# Redesigning a nanobody against a TfoX/Sxy family protein

The target was a TfoX/Sxy family protein from Caulobacteraceae. Its site was largely helical, with charged side chains lying beside a hydrophobic patch.

Target sequence: MAVSEDFLTSVQELLAFVPELRARRMFGGASLYSGDVIFALLVDDVLYLKSDEKNAPEFEAAGLEPFIFVNKAGDEAPMPYRRAPDSVWDDEEEARRWAALGLDAALRARAKKSR

Starting nanobody, 114 residues: QVQLVESGGGLVQVGGSLRLSCVVSGSVIDLLGVGWYRQAPGKRREMVADILGLILTNYAGSVKGRFTISRDNAKKTSYLQMNNVKPEDTGVYYCRLYDGEKYWGQGTQVTVSS

Folding the sequences together gives this model.
Amino acid sequence: MAVSEDFLTSVQELLAFVPELRARRMFGGASLYSGDVIFALLVDDVLYLKSDEKNAPEFEAAGLEPFIFVNKAGDEAPMPYRRAPDSVWDDEEEARRWAALGLDAALRARAKKSR
Amino acid sequence: QVQLVESGGGLVQVGGSLRLSCVVSGSVIDLLGVGWYRQAPGKRREMVADILGLILTNYAGSVKGRFTISRDNAKKTSYLQMNNVKPEDTGVYYCRLYDGEKYWGQGTQVTVSS
Repeated sequence: MAVSEDFLTSVQELLAFVPELRARRMFGGASLYSGDVIFALLVDDVLYLKSDEKNAPEFEAAGLEPFIFVNKAGDEAPMPYRRAPDSVWDDEEEARRWAALGLDAALRARAKKSR
Repeated sequence: QVQLVESGGGLVQVGGSLRLSCVVSGSVIDLLGVGWYRQAPGKRREMVADILGLILTNYAGSVKGRFTISRDNAKKTSYLQMNNVKPEDTGVYYCRLYDGEKYWGQGTQVTVSS
């Protein structure tokens, strides 16, 4: 499981409007941050955006599947990330809207960690 | 069903300030994004500023540093603070809602006089 350099570059260009956009490569993919806030994953050249209970209805209405982590033993764990719709690649307004949904979920998760 | 009402337009002197407001009413539960556009005489409608979610703001280059978009989600209201206005800021300012459909207000006239 890896992310190609071309895909990582394409996503960074797609999401260039995100303040302090940073990418961090890791085993099996890459993570995307706005500043210190992780909001997206790139796995097998698929873009996944942070999801939570508040934004899940948007993803579900569009039929967008959760990211399922599979360990070496074959155990599956759904992660709080969901596939971005293909429309983000063709429509800048869609890219901004879906990124906002992911960023807001990431910011809510950060707020929960604070006392 | 969804209605957008702009207010705050009028006559303002070069270098002055003006604050535009847009109140959203109707069956919109969560305002993901709001924006301000303008149309000057003889020109196309252009984006001035928008804000999506909590942190994604965007400004036209011609207004950056002079205009500020903000929102109050409890009041379902968007604001455009216009500072240091210039003659080229004259036009009709439109509020827009980013809710899958493109909802527009009726517009409010801003006229910058020298």

Residues are numbered sequentially along each chain, not by an antibody scheme. All structures and binding effects described here came from computation, not experiment.

In the starting model, the binder's CDR2 loop laid Leu54, Ile55 and Leu56 across the patch, which included target Phe17, Ala100, Leu103 and Leu107. Binder Asp50 formed a salt bridge with target Arg96, while the binder's own Arg96, in CDR3, paired with target Glu93. This design was the first lead.

## Asp50→Phe

CDR2 Asp50, the partner of target Arg96, became phenylalanine. As a result, predicted affinity was lost, and the change was dropped. No reliable pose emerged, perhaps because the ring removed a salt bridge without supplying enough packing in exchange.

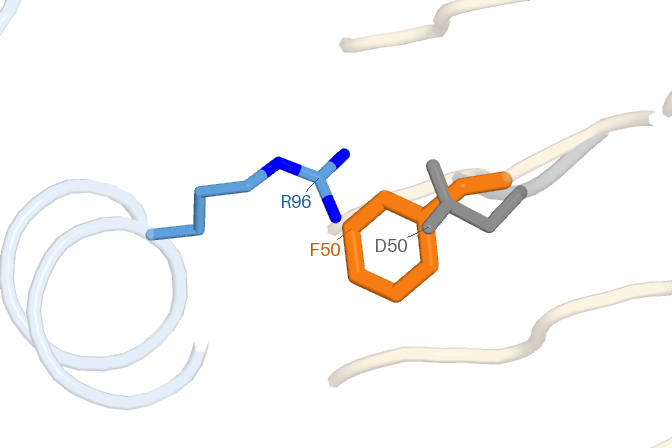
Asp50→Phe overlaid on the earlier pose, with the old side chain gray, the new one orange and target Arg96 blue. These views use one predicted model apiece and draw its polar contacts as dashes; some don't hold up in repeat predictions, and the text doesn't count them.

## Leu56→Met, Arg96→Lys and Tyr98→Trp

CDR2 Leu56, seated against target Phe17, Ala99, Ala100 and Leu103, became methionine. In CDR3, Arg96, paired with target Glu93, became lysine, and Tyr98, which grazed that glutamate, became tryptophan. The set was a predicted downgrade to binding and was discarded. The binder could not be placed with confidence. Each change preserved chemical class, so shape may have mattered at one or more positions.

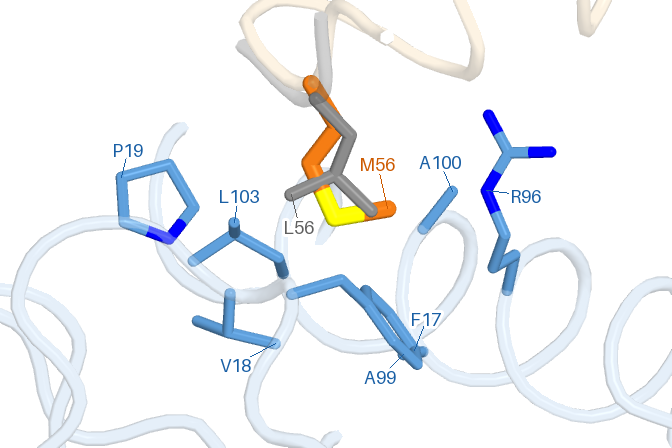
Leu56→Met among target Phe17, Ala99, Ala100 and Leu103.

## Leu32→Asn, Leu52→Asn and Gly53→Thr

Asparagine replaced both CDR1 Leu32, which had no stable contact, and CDR2 Leu52, which lay against target Arg96 and Arg97. Binder Gly53, close to target Ala100 and Asp104, became threonine. Recognition was predicted to deteriorate, so the current lead stayed. The pose was uncertain, leaving lost hydrophobic surface and crowding at position 53 as possible causes.

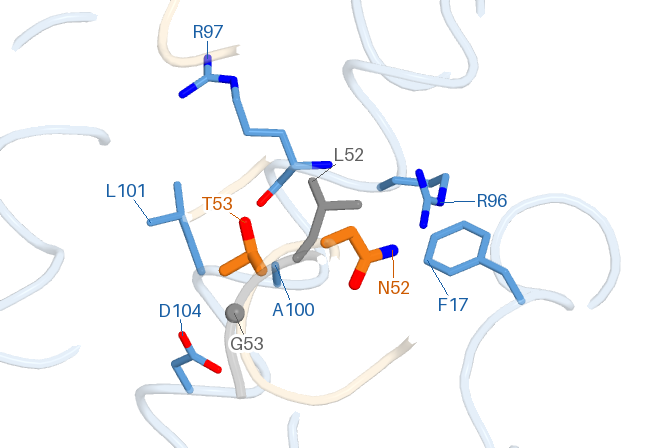
Leu52→Asn and Gly53→Thr overlaid on the earlier pose near target Arg96, Arg97, Ala100 and Asp104.

## Gly53→Phe

Binder Gly53, which skimmed target Ala100 and Asp104, was changed alone to phenylalanine. Computed affinity fell, and glycine was retained. No dependable pose was found. The loop may have lacked room for a side chain, or needed a backbone shape that glycine adopts most easily.

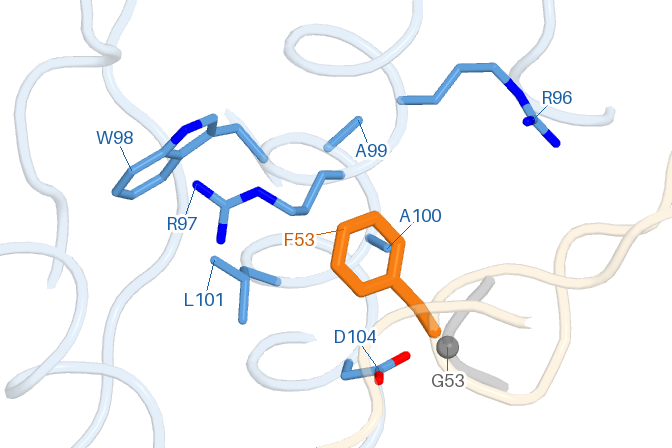
Gly53→Phe overlaid on the earlier pose beside target Ala100, Leu101 and Asp104.

## Gly33→Leu and Ile55→Leu

Leucine replaced CDR1 Gly33, which had no lasting contact, and CDR2 Ile55, which touched target Pro19, Leu103 and Leu107. The pair was a modelled upgrade to binding and became the current lead.

The pose shifted, with Leu33 meeting target Glu93 and Leu55 retaining target Leu107. Binder Leu32 reached target Ala100, and binder Asp30 paired with target Arg97 while nearing the like-charged Glu58. Binder Leu52 and Leu56 lost some packing. Engaging CDR1 plausibly helped, although neither change was tested alone.

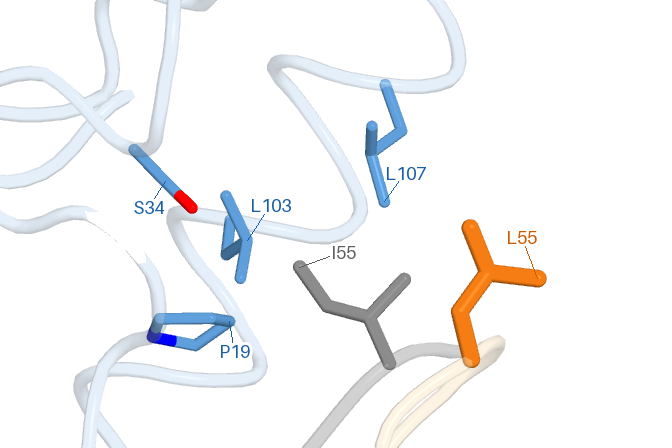
Ile55→Leu with target Pro19, Ser34, Leu103 and Leu107.

## Leu52→Ala

CDR2 Leu52, now resting on target Phe17, Arg96 and Ala100, was shortened to alanine. Recognition was predicted to improve, and the change was kept. Ala52 packed only against target Arg96, but binder Leu56 gained target Phe17 and Ala100, plus a backbone hydrogen bond to Arg96. Binder Asp30 lost both its attractive and repulsive pairings. The smaller residue probably let the loop settle better.

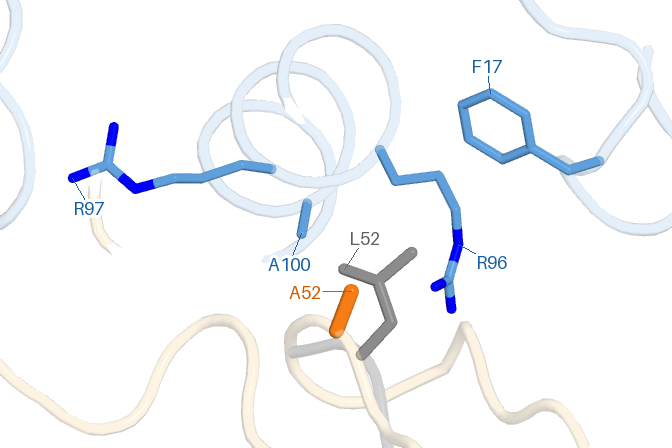
Leu52→Ala with target Phe17, Arg96, Arg97 and Ala100.

## Leu33→Ile, Asp50→Gly and Gly53→Val

Binder Leu33, by now only brushing target Glu93 and Arg96, became isoleucine. Asp50, bridged to target Arg96, became glycine, and Gly53, near target Ala100 and Asp104, became valine. Much predicted affinity was lost, and the variant was rejected. It had no reliable pose. Removing the salt bridge and filling position 53 were both plausible causes, but could not be separated from the isoleucine.

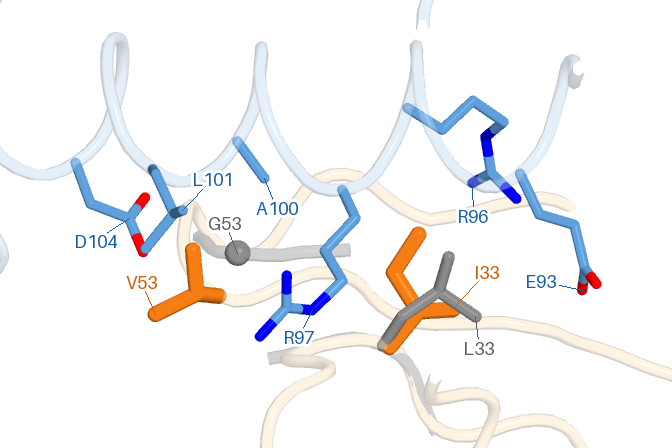
Leu33→Ile and Gly53→Val overlaid on the earlier pose near target Glu93, Arg96, Ala100 and Asp104.

## Asp99→Asn

CDR3 Asp99, in faint contact with target Arg97, became its neutral amide. This was a computed upgrade to binding and was carried forward. Asn99 still only grazed the arginine, while binder Leu56 gained target Ala99 and binder Leu32 lost target Ala100. These contacts did not explain the gain.

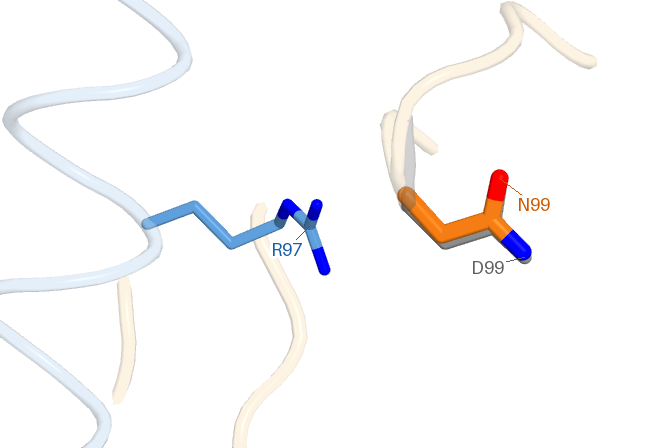
Asp99→Asn beside target Arg97.

## Leu55→Ile and Thr57→Ile

Isoleucine replaced two CDR2 residues: Leu55, lying on target Leu103 and Leu107, and Thr57, at the edge of target Arg96. Predicted recognition improved, making this the current lead. Both positions kept their contacts, and binder Leu32 regained target Ala100. The isoleucines may have suited the loop's shape, but their separate contributions were unknown.

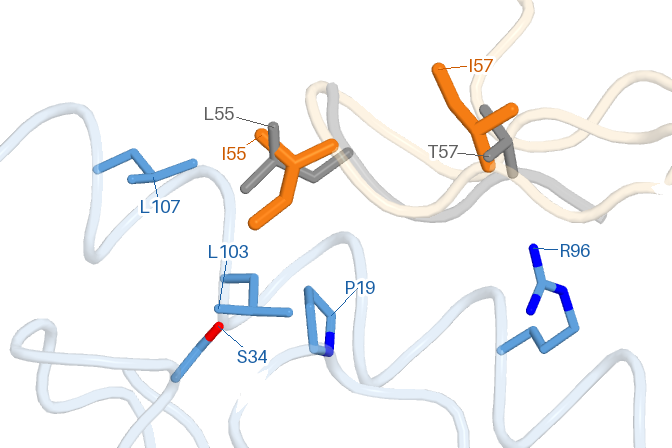
Leu55→Ile and Thr57→Ile with target Arg96, Leu103 and Leu107.

## Asp30→Ser and Gly100→Leu

CDR1 Asp30, again near the like-charged target Glu58, became serine. CDR3 Gly100, which skimmed target Glu94 and Arg97, became leucine. Predicted affinity was neither clearly gained nor lost, so the current lead stood.

Ser30 made no stable contact, Leu100 met target Glu58, and binder Tyr37 hydrogen-bonded to target Glu93. Losses may have offset such gains, since binder Leu56 gave up its backbone hydrogen bond and Leu32 left target Ala100.

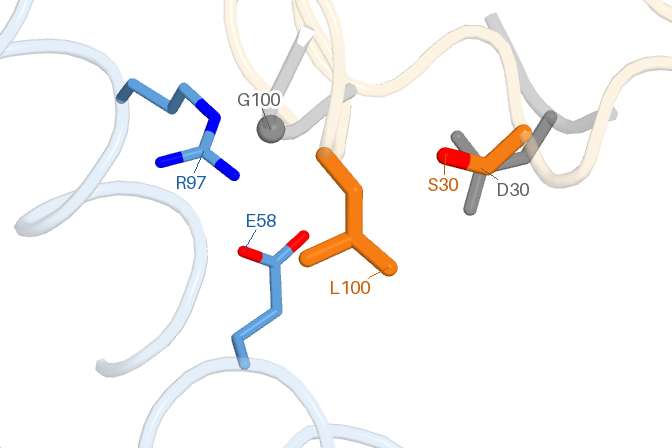
Gly100→Leu and Asp30→Ser near target Glu58 and Arg97, with the old binder overlaid on the new pose.

## Leu32→Phe, Ile57→Thr and Asn99→Tyr

Binder Leu32, against target Arg97, Ala100 and Leu101, became phenylalanine. Ile57 and Asn99, which brushed target Arg96 and Arg97 respectively, became threonine and tyrosine. The set was a large predicted downgrade to binding and was dropped.

Phe32 and Thr57 kept the same partners, Tyr99 found none, and binder Ala52 lost target Arg96, although binder Lys102 paired with target Glu93. These modest differences did not account for so large a loss.

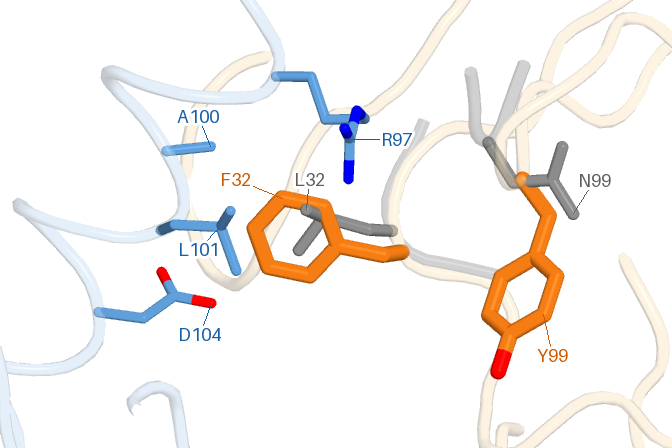
Leu32→Phe and Asn99→Tyr with target Arg97, Ala100 and Leu101.

## Asp50→Trp, Asn58→Asp and Gly100→Lys

Binder Asp50, salt-bridged to target Arg96, became tryptophan, and CDR2 Asn58, which grazed that arginine, became aspartate. Binder Gly100, near target Glu94 and Arg97, became lysine. Recognition was predicted to improve, and all three changes were kept.

Trp50 lay against target Phe17 and Arg96, whereas Asp58 and Lys100 made only glancing contacts. Binder Leu33 packed against target Arg96, and framework Tyr37 hydrogen-bonded to target Glu93 and Arg96, while binder Leu32 and Ala52 lost some packing. A broad indole suits both aromatic and arginine neighbours, which may have outweighed the missing salt bridge.

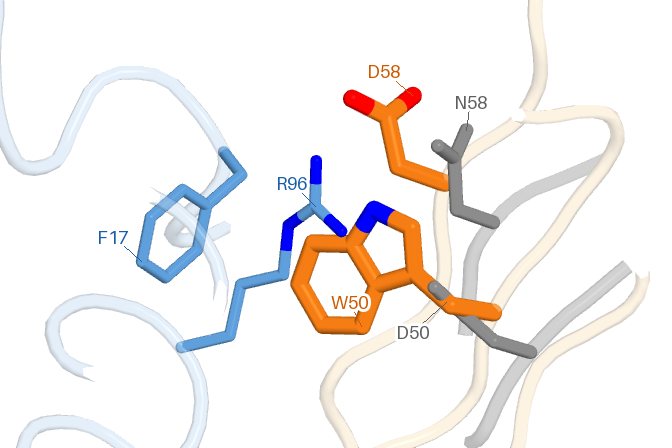
Asp50→Trp and Asn58→Asp with target Phe17 and Arg96.

## Leu33→Lys and Asn99→Glu

Binder Leu33, resting on target Glu93 and Arg96, became lysine. Asn99, which now had a backbone hydrogen bond with target Arg97, became glutamate. As a result, computed affinity fell sharply, and neither change was kept. The pose was unresolved. Lysine may have been repelled by the target's arginines, while glutamate restored a negative charge whose removal had earlier helped.

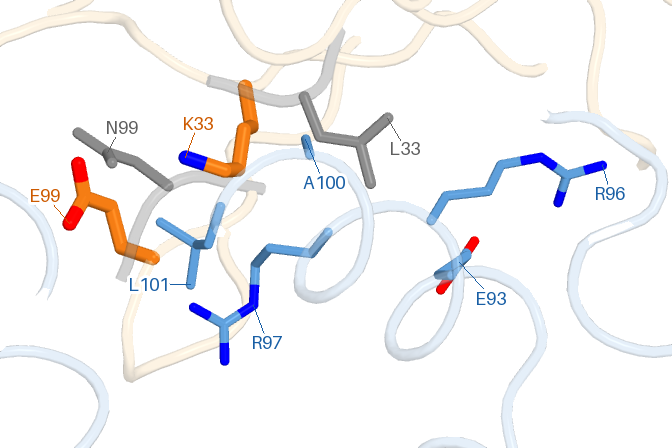
Leu33→Lys and Asn99→Glu with target Glu93, Arg96 and Arg97.

## Asp58→Ser

CDR2 Asp58, lightly touching target Phe17, became serine. The change was roughly neutral for predicted binding, and aspartate stayed. Ser58 made no lasting contact, suggesting that this peripheral aspartate contributed little.

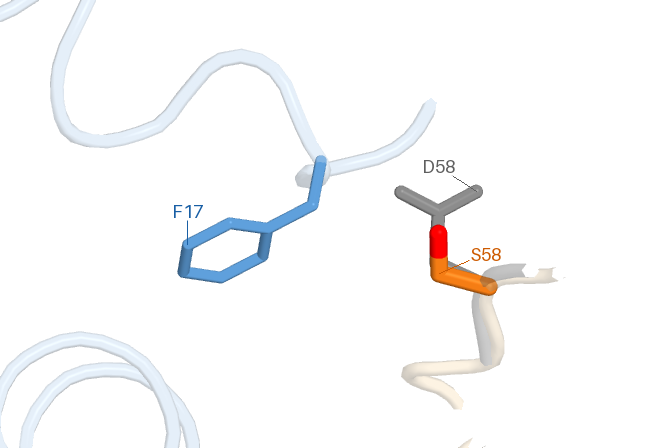
Asp58→Ser near target Phe17.

## Leu54→Met

CDR2 Leu54, which lay against target Asp104 and Leu107 and made a backbone hydrogen bond to Asp104, became methionine. Recognition was expected to continue essentially unaltered, so the current lead remained. Met54 reproduced those contacts, probably because it offered similar hydrophobic bulk on the same backbone.

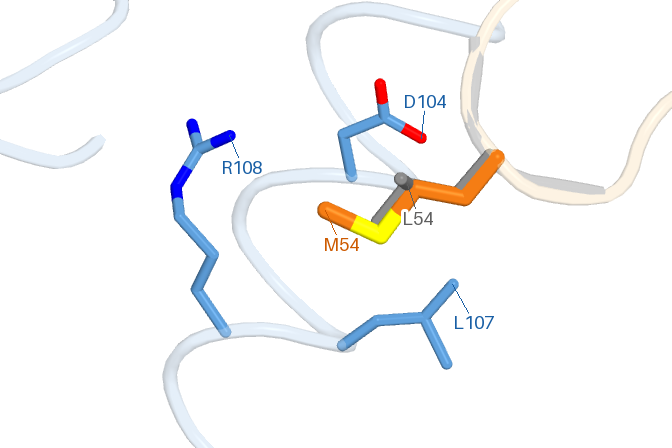
Leu54→Met with target Asp104, Leu107 and Arg108.

## Trp50→Asp

Binder Trp50, against target Phe17 and Arg96, was returned to aspartate. Predicted affinity was lost, and tryptophan was retained. Binder Asp50 and Asp58 both formed salt bridges with target Arg96, but binder Tyr37 lost its hydrogen bonds and Leu33 traded target Arg96 for Arg97. This single change isolated the value of tryptophan, implying that its packing and the neighbouring hydrogen bonds were worth more than charge pairing.

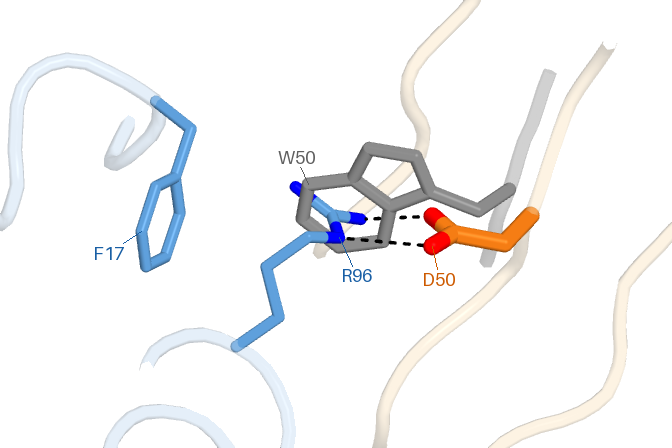
Trp50→Asp with target Phe17 and Arg96.

## Leu33→Asp and Trp50→Asp

Aspartate replaced binder Leu33, which touched target Glu93 and Arg96, and binder Trp50, which touched target Phe17 and Arg96. The pair was a severe modelled downgrade to binding and was discarded. No trustworthy pose remained. Because the loss exceeded that from Trp50→Asp alone, Asp33 probably added harm by removing packing and placing an acid near target Glu93.

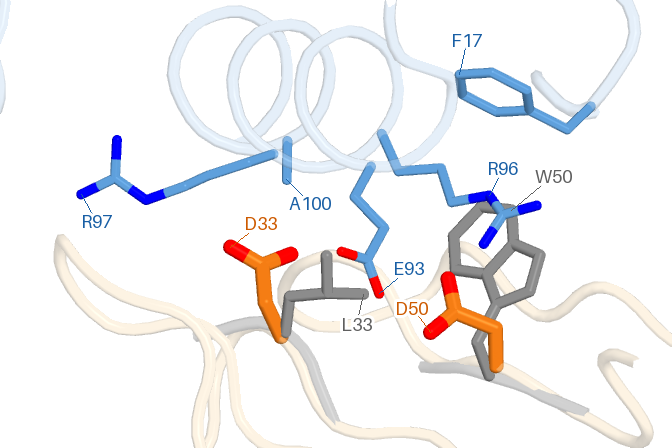
Leu33→Asp and Trp50→Asp overlaid on the earlier pose near target Phe17, Glu93 and Arg96.

## Leu56→Tyr and Tyr98→Arg

Binder Leu56, nestled among target Phe17, Val18, Ala99, Ala100 and Leu103, became tyrosine. Binder Tyr98, now lying along target Glu93, Glu94 and Arg97 and hydrogen-bonded to Glu94, became arginine. Recognition was predicted to deteriorate greatly, and the current lead was kept. The binder could not be reliably placed. Tyrosine may have overfilled the hydrophobic pocket, or arginine may have substituted poorly for the CDR3 ring.

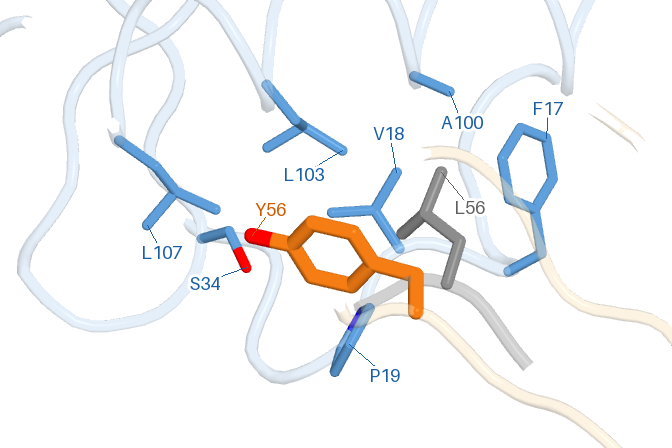
Leu56→Tyr among target Phe17, Val18, Ala100 and Leu103.

## The resulting design

The best design came from the variant combining Asp50→Trp, Asn58→Asp and Gly100→Lys. It also carried Gly33→Leu, Leu52→Ala, Thr57→Ile and Asp99→Asn, with position 55 back at isoleucine. It was predicted to bind far better than the start, through a confidently modelled interface.

Final sequence: QVQLVESGGGLVQVGGSLRLSCVVSGSVIDLLLVGWYRQAPGKRREMVAWIAGLILIDYAGSVKGRFTISRDNAKKTSYLQMNNVKPEDTGVYYCRLYNKEKYWGQGTQVTVSS

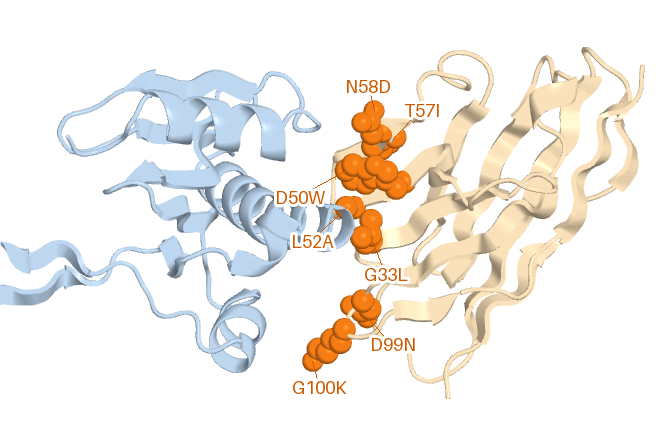
The final complex, with the target pale blue, the binder pale orange and side chains that differ from the start as orange spheres.

## What this target wants from a binder

On the hydrophobic patch, the predictions favored aliphatic CDR2 side chains: Leu56 by target Phe17 and Ala100, isoleucine or leucine at 55 by target Leu103 and Leu107, and leucine or methionine at 54, with its backbone bonded to target Asp104. Small residues were preferred alongside them, alanine at 52 and glycine at 53.

On the charged stretch, they favored packing supported by polar bonds. Binder Trp50, Leu33 and Tyr37 surrounded target Arg96, while binder Leu32, Tyr98 and a neutral Asn99 engaged target Arg97. Binder Arg96 and Lys102 supplied salt bridges to target Glu93 and Asp91 respectively. Binder positions 30, 58 and 100 appeared more tolerant.

The predictions argued against bulk at binder position 53, charge at 33 and an acid at 99, and, less certainly, against disturbing Leu56 and Tyr98, which were only changed together. At position 50 they favored tryptophan over a salt-bridging aspartate, but phenylalanine had fared poorly in the starting design, so an aromatic ring alone was no guarantee.